Mutating an antibody against a phage tail assembly protein

The target was a phage tail assembly protein from Methylobacterium tardum, or possibly one domain of it.

Target sequence: MSGGVEITLDHPIESDGVTHNVITVRPPTAEDFRRARRGNFTRYARGMALAAIVTGCSRDVLRKMEEADAAKVDDFLLRHSA

Starting antibody Fv, numbered sequentially along each chain: VH: QVQLQESGAELVRPGASVKLSCKASGYFLFNRYMNWVKQRPGQGLEWIGNIKPDDGKTNYNQKFKDKATLTVDKSSNTAYIQLSSPTSEDSAVYYCTRLFSLTYYWGQGTTLTVSA VL: DIQLTQSPALMSASPGEKVTMTCSASSSVRTVYWYQQKPRSSPKPWIYLTSNLASGVPARFSGSGSGTSYSLTISSMEAEDAATYYCQQVSTSPYTFGGGTKLELK

This is the structural model for those sequences.
């Protein structure tokens, strides 16, 4: 929680009977980046893995996220990757 | 940074299938659609559709659903638009665009000319 | 489909004049994007999420609006601002564009 933000989804997501209206994203750590690379050999897979680690969202939720909502997560991650 | 490199200008005969490409370079984050936009000479912008690279999901403007087929090669980070049975109405500049962070980046555009 | 109507279609302004152009949506949208396009060039991101200036856009530009009514304002016209400006909504597919406002230097 500390240092993280809540992101309200413009397009809520239904996954496994649960509706996701808000997700929480926290700043990634060096370990998070190392975990994201493990077994993920493309930038694409690494980006998904990192998002899963820092949001705690399932892959199904992340795959269903609309572009504009995903952009909010990506913008947060870019701001905290320097 | 993200760059979008589109294929070169094309001159085709009516009815000859044509496939234009857009290669993305730089850092890729998750769930990013590649969008395609058409602009006829001296006219405005028309959204054709988009495709999600990780699973190939597409959304089409209904106006273009029987004209355009969007595909992606995830291993090369390249998106494609194939135009069926081109006519002179398809002569235009075709742009690919992608949301990076909170801003849409645009390719340089590919000019397609369908000869009479 | 959500129709975006830009007004005026064509306008001119002298250096130093305040310029305002509008983008009206046929139904409510969450936000609009604005692009600047000059002849023989691709559109450039200009204003994102209604009111935020894209990188490199001069501070004389601003954007505002909500719901169905949006605007782009130039506080003091400069020659380099002559271009066509397009708005776009990405709230509901198809992600339609407005017809454009062509701004000429008077």
């Amino acid at each position: 929680m500390s240092g993280g933000v809540e992101i309200t989804l413009d397009h809520p997501i239904e996954s496994d009977g649960v509706t996701h209206n808000v997700i929480t994203v926290r700043p990634p750590t060096a370990e998070d980046f190392r975990r994201a690379r493990r077994g993920n050999f493309t930038r694409y897979a690494r980006g998904m893995a990192l998002a899963a680690i820092v949001t705690g969202c399932s892959r199904d939720v992340l795959r269903k996220m609309e572009e504009a909502d995903a952009a909010k997560v990506d913008d947060f991650l870019l701001r905290h990757s320097a | 940074q993200v760059q979008l490199q589109e294929s070169g200008a094309e001159l085709v005969r009516p009815g000859a299938s044509v496939k234009l490409s857009c290669k993305a370079s730089g850092y890729f984050l998750f769930n990013r659609y590649m969008n395609w936009v058409k602009q006829r000479p001296g006219q405005g912008l028309e959204w054709i559709g988009n495709i999600k690279p990780d699973d190939g999901k597409t959304n089409y403007n209904q106006k273009f659903k029987d004209k355009a087929t969007l595909t992606v090669d995830k291993s090369s980070n390249t998106a494609y638009i194939q135009l069926s049975s081109p006519t002179s109405e398809d002569s235009a500049v075709y742009y690919c665009t992608r949301l990076f962070s909170l801003t849409y980046y645009w390719g340089q555009g590919t000019t397609l000319t369908v000869s009479a | 489909d959500i129709q975006l109507t830009q007004s005026p279609a064509l306008m001119s302004a002298s250096p130093g004049e305040k310029v305002t152009m509008t983008c009206s949506a046929s139904s409510s949208v969450r936000t609009v994007y604005w692009y600047q396009q000059k002849p023989r060039s691709s559109p450039k991101p200009w204003i994102y999420l209604t009111s935020n200036l894209a990188s490199g856009v001069p501070a004389r530009f601003s954007g505002s609006g909500s719901g169905t009514s949006y605007s782009l304002t130039i506080s003091s016209m400069e020659a380099e601002d002559a271009a066509t400006y397009y708005c776009q909504q990405v709230s509901t597919s198809p992600y339609t564009f407005g017809g454009g406002t062509k701004l000429e230097l008077k």

All structures and binding effects described here were computed, and none were measured.

The first mutant, heavy-chain F28I, was predicted to bind more tightly than the starting antibody. In CDR-H1, phenylalanine had rested against the target's R43 and Y44, whereas isoleucine lay against R46 and G47. Heavy-chain N31 also gained a hydrogen bond to the backbone of target M65, so the smaller side chain may have let the loop settle better. This became the baseline.

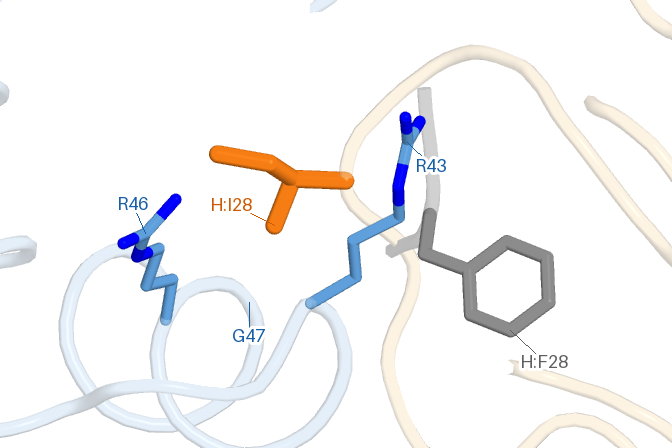
Heavy-chain F28I near target R43, R46 and G47, with the old side chain in gray (overlaid on the new pose), the new one in orange and the target in blue. Here and below, any dashes link polar atoms that lie close in one sampled model; the text follows the consensus of the predictions, so the two can differ.

Heavy-chain L29S and K52R, combined with light-chain Y95R, ranked worse. The serine hydrogen-bonded to the target's D74, the arginine in CDR-H2 kept lysine's bond to the backbone of target R63, and light-chain R95 formed a salt bridge with target E67. However, heavy-chain Y27, I28 and R32 each lost a contact, which may have outweighed the gains. The baseline stood.

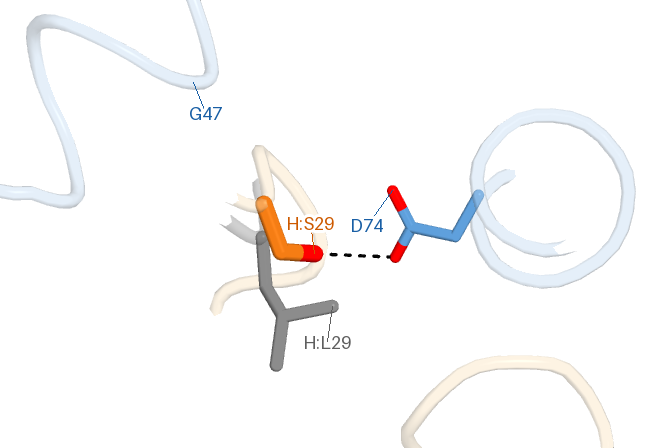
Heavy-chain L29S with target G47 and D74.

Pairing heavy-chain R32P with light-chain Y95R left predicted affinity about the same. Proline gave up arginine's salt bridge to the target's D74 and met Y44 instead, while the new CDR-L3 arginine paired with target E66 and E67. These changes may have offset each other, and neither was kept.

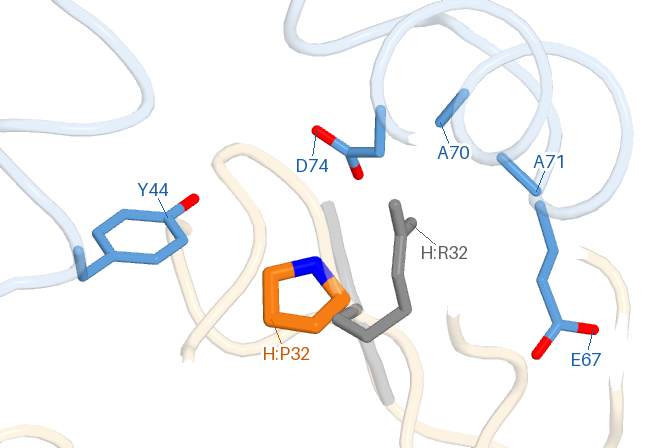
Heavy-chain R32P with target Y44, E67, A70, A71 and D74.

With heavy-chain K52R and P53V and light-chain S93Y, the modelled interface improved. In CDR-H2, R52 held the bond to the target's R63 backbone despite the nearby like charge, and valine touched target Y44 as proline had. The CDR-L3 tyrosine only grazed target E66. Elsewhere, heavy-chain N31 switched its hydrogen bonding toward target D74, and heavy-chain N35 bonded to target E67. No single mutation could be credited, and all three entered the baseline.

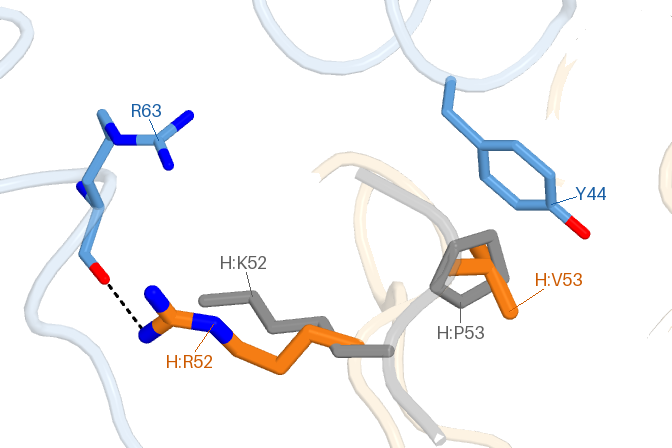
Heavy-chain K52R and P53V with target Y44 and R63.

Predicted affinity fell sharply for heavy-chain I28Y with N35K. Isoleucine had by now shifted onto the target's Y44, but tyrosine found no stable partner. Lysine replaced a hydrogen bond to target E67 with a salt bridge, yet heavy-chain L99 and Y104 lost their hold on that glutamate. The longer side chain may have crowded a site that was already well served. The mutant was dropped.

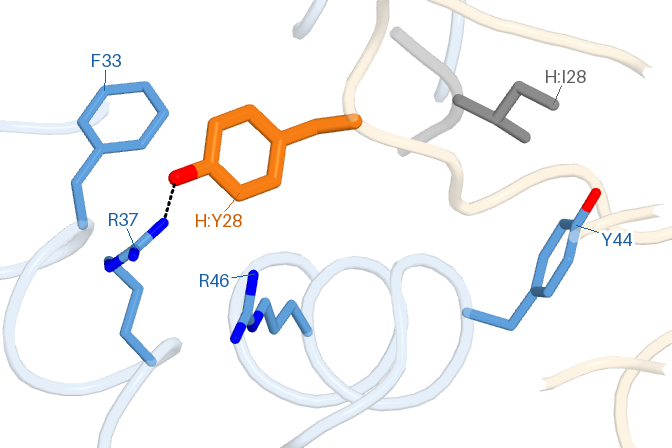
Heavy-chain I28Y with target F33, R37, Y44 and R46.

Heavy-chain L29F, Y33M and D54E together were predicted to bind more weakly and were also discarded. Phenylalanine extended leucine's contact with the target's L77 to D74 and L78, and glutamate preserved the salt bridge to target R63. Methionine stayed against target E67 but lacked tyrosine's contact with E66. That loss, or the added bulk at position 29, could have been responsible.

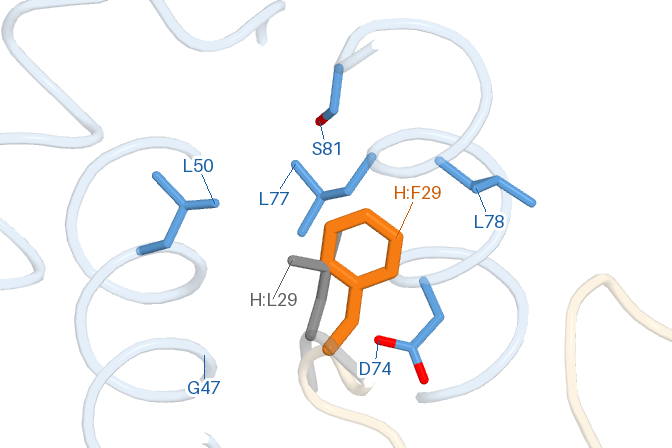
Heavy-chain L29F with target G47, L50, D74, L77, L78 and S81.

The predicted effect of heavy-chain V53P and L102S with light-chain R30N was strongly negative. In the baseline, the valine touched the target's Y44, the CDR-H3 leucine covered A71 and D75, and the CDR-L1 arginine bonded to the backbone of D10. The mutant could not be placed reliably on the target, so there were no new contacts to explain the result. It was set aside.

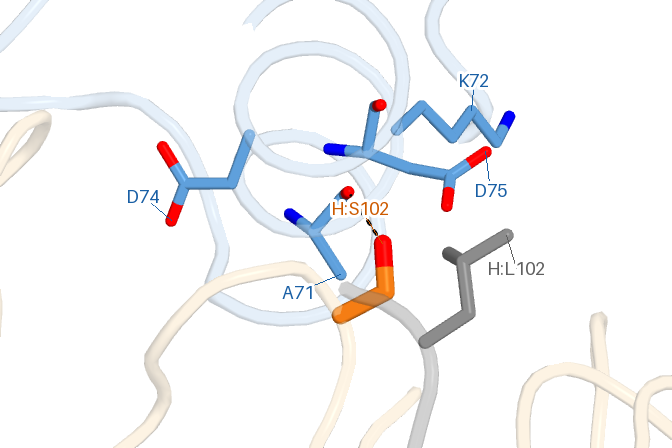
Heavy-chain L102S with target A71, K72, D74 and D75.

Heavy-chain I28M plus S101Y ranked about level with the baseline. Methionine left the target's Y44 and only brushed R43. In CDR-H3, tyrosine exchanged serine's hydrogen bond to target D75 for contact with L78 and R79, perhaps an even trade. Neither was carried forward.

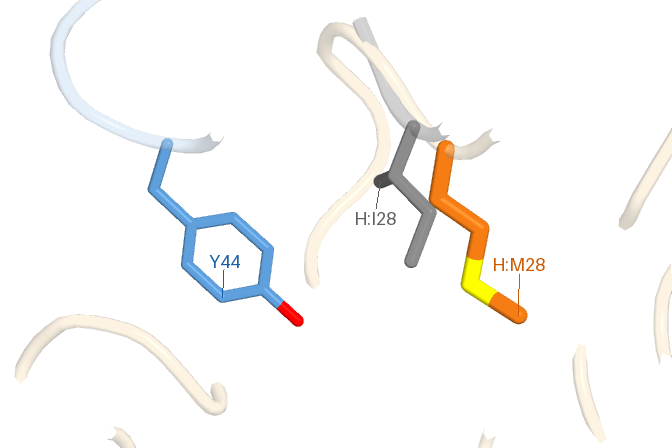
Heavy-chain I28M with target Y44.

When heavy-chain I28M came with R32G and Y33H, the modelled interface deteriorated. Methionine moved to the target's R43, glycine lost arginine's grip on R63, and histidine reached E67 but not E66. As with Y33M, replacing the tyrosine coincided with losing target E66, though neither mutant isolated that change. The baseline was retained.

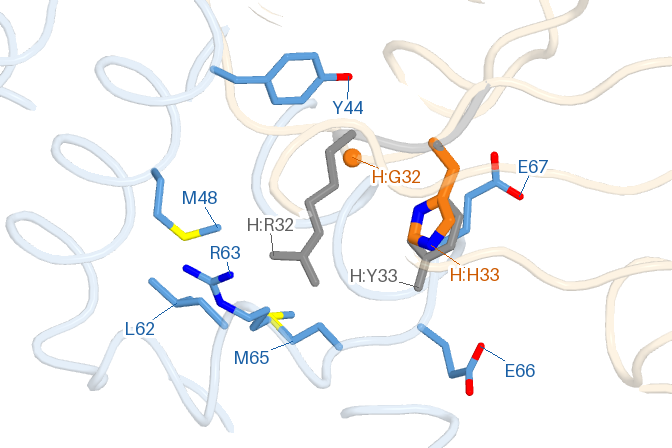
Heavy-chain Y33H and R32G with target Y44, M48, L62, R63, M65, E66 and E67.

Predicted affinity rose with heavy-chain R32P and D54A and light-chain Y95R. Both heavy-chain positions gave up polar bonds to the target's R63 and turned to Y44, whose ring suits small nonpolar neighbours. Light-chain R95 replaced a hydrogen bond to target E67 with salt bridges to E66 and E67. R32P and Y95R had been neutral as a pair, so the gain probably depended on D54A or on the mutations adopted since. All three were kept.

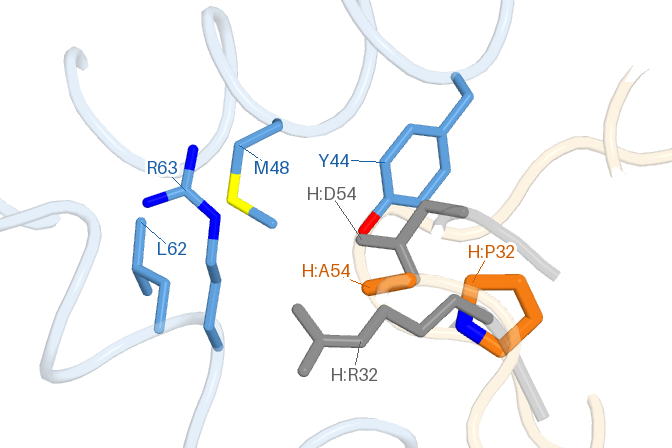
Heavy-chain R32P and D54A with target Y44, M48, L62 and R63.

Heavy-chain L29S with light-chain T31N ranked better and became the next baseline. Where leucine had simply leaned on the target's D74, serine offered a hydrogen bond, and the backbone of heavy-chain F30 bonded to the same aspartate. Light-chain position 31 had no lasting target contact before or after. Serine therefore looked the likelier contributor, although it was not tested alone and had earlier been part of a mutant that ranked worse.

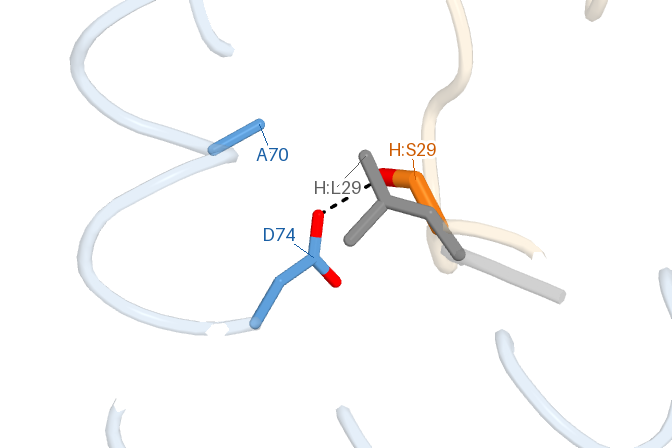
Heavy-chain L29S with target A70 and D74.

The combination of heavy-chain I28F and T103G was predicted to bind more weakly. The restored phenylalanine touched the target's Y44 as well as R43, and position 103 remained off the interface. Next to it, heavy-chain L102 came away from target A71 and K72, possibly because glycine loosened CDR-H3. Both mutations were left behind.

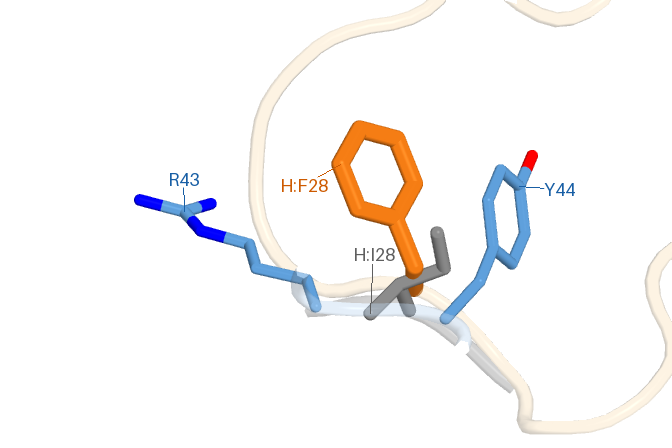
Heavy-chain I28F with target R43 and Y44.

For heavy-chain F30Y and N31W with light-chain R95Y, the predicted effect was negative. Y30 occupied much the same nonpolar patch as phenylalanine but lost the target's M65. Tryptophan added contact with target M48 while forfeiting asparagine's bonds to the backbones of L62 and M65. The light-chain reversion reduced the salt bridges with target E66 and E67 to a hydrogen bond with E67. Any of these losses could have mattered, and the baseline held.

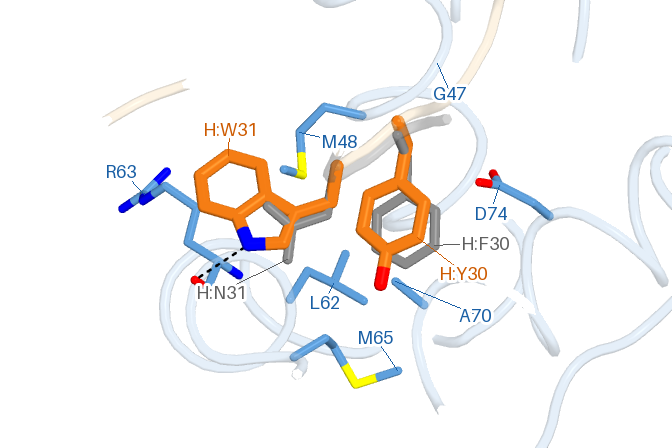
Heavy-chain F30Y and N31W with target G47, M48, L62, R63, M65, A70 and D74.

On its own, heavy-chain F30V made no appreciable difference to predicted affinity. Valine no longer reached the target's G47, M48 or L62, but it kept A51, M65, A70 and V73, along with the backbone bond to D74. The core of this patch apparently did not need an aromatic ring. Phenylalanine stayed.

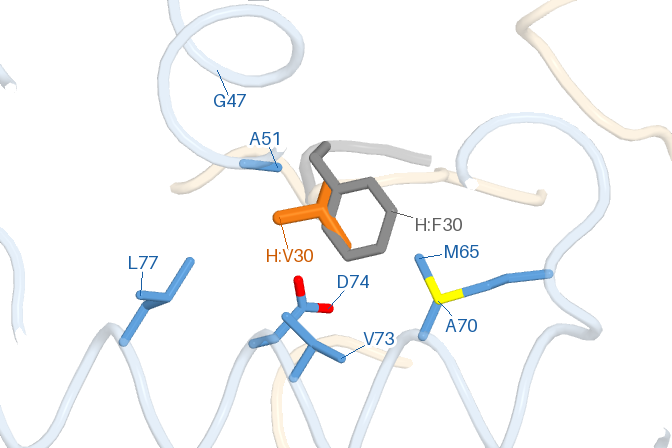
Heavy-chain F30V with target G47, A51, M65, A70, V73, D74 and L77.

Heavy-chain S29Y with light-chain Y93K ranked far worse. Tyrosine abandoned serine's bond to the target's D74 and reached G47, L50, L77, L78 and S81. Lysine formed a salt bridge with target E66, which light-chain Y93 had both touched and hydrogen-bonded. Meanwhile heavy-chain N31 lost target R63 and heavy-chain F100 lost target D74, suggesting that the new contacts came at the cost of the existing fit. The mutant was rejected.

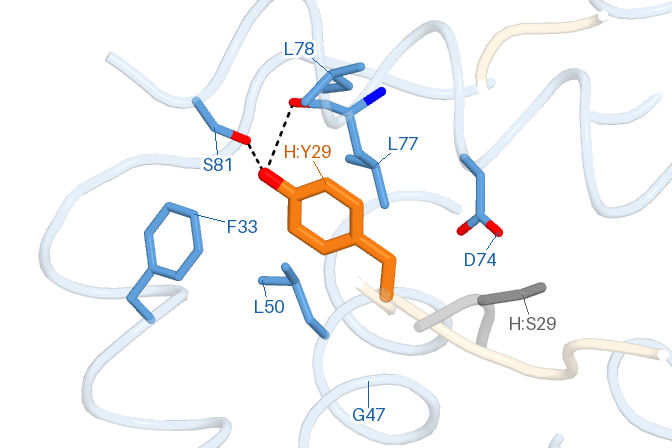
Heavy-chain S29Y with target F33, G47, L50, D74, L77, L78 and S81.

The modelled interface deteriorated badly with heavy-chain S29K, N50D and L102S. Lysine lay against the target's D74 without a salt bridge or serine's hydrogen bond. In CDR-H2, aspartate put a negative charge near target E67, where repulsion would be expected. S102 lost leucine's contact with target A71 and K72 and scarcely reached D75. None of these was adopted.

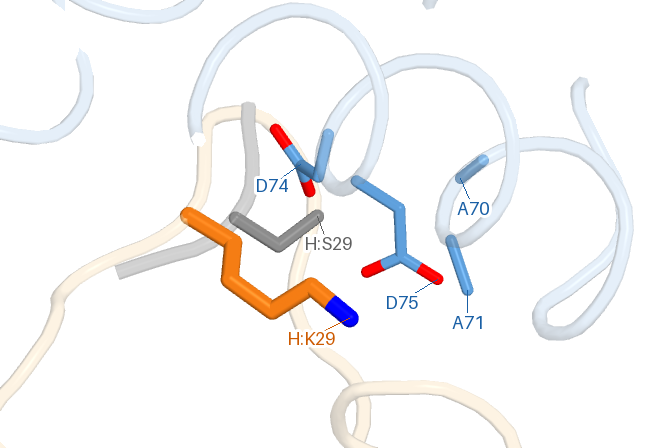
Heavy-chain S29K with target A70, A71, D74 and D75.

The best design overall carried heavy-chain F28I, L29S, R32P, K52R, P53V and D54A, with light-chain T31N, S93Y and Y95R. It ranked far better than the starting antibody, and its interface was modelled with confidence.

Final sequence: VH: QVQLQESGAELVRPGASVKLSCKASGYISFNPYMNWVKQRPGQGLEWIGNIRVADGKTNYNQKFKDKATLTVDKSSNTAYIQLSSPTSEDSAVYYCTRLFSLTYYWGQGTTLTVSA VL: DIQLTQSPALMSASPGEKVTMTCSASSSVRNVYWYQQKPRSSPKPWIYLTSNLASGVPARFSGSGSGTSYSLTISSMEAEDAATYYCQQVSTYPRTFGGGTKLELK

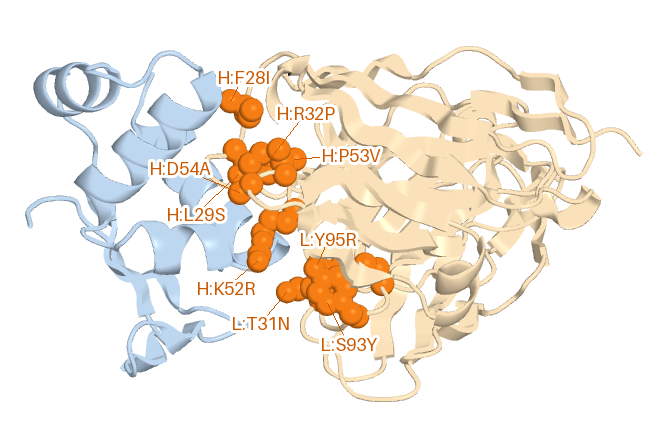
The final complex, with the target in pale blue, the antibody in pale orange and side chains that differ from the start as orange spheres.

Against this target, the predictions favor an interface built around heavy-chain CDR-H1. They favor isoleucine at 28 beside the target's R43, a small hydrogen-bonding residue at 29 for D74, and a nonpolar side chain at 30, either phenylalanine or valine, for the patch around A51, M65, A70 and V73. The best design also used heavy-chain N31 to bond to the target backbone at L62, R63 and M65, heavy-chain P32 to meet Y44, and heavy-chain L102 to cover A71, K72 and D75.

For the target's acidic E66 and E67, the predictions favor hydrogen-bond donors and a well-placed positive charge, supplied by heavy-chain Y33, N35 and Y104 and light-chain Y93 and R95. They lean against aromatic rings at heavy-chain 28, large side chains at 29, lysine at 35, an acid at 50 and serine at 102, although most of that evidence came from combined mutations. An added salt bridge or a broader contact did not reliably raise predicted affinity, particularly when neighbouring residues lost their hold.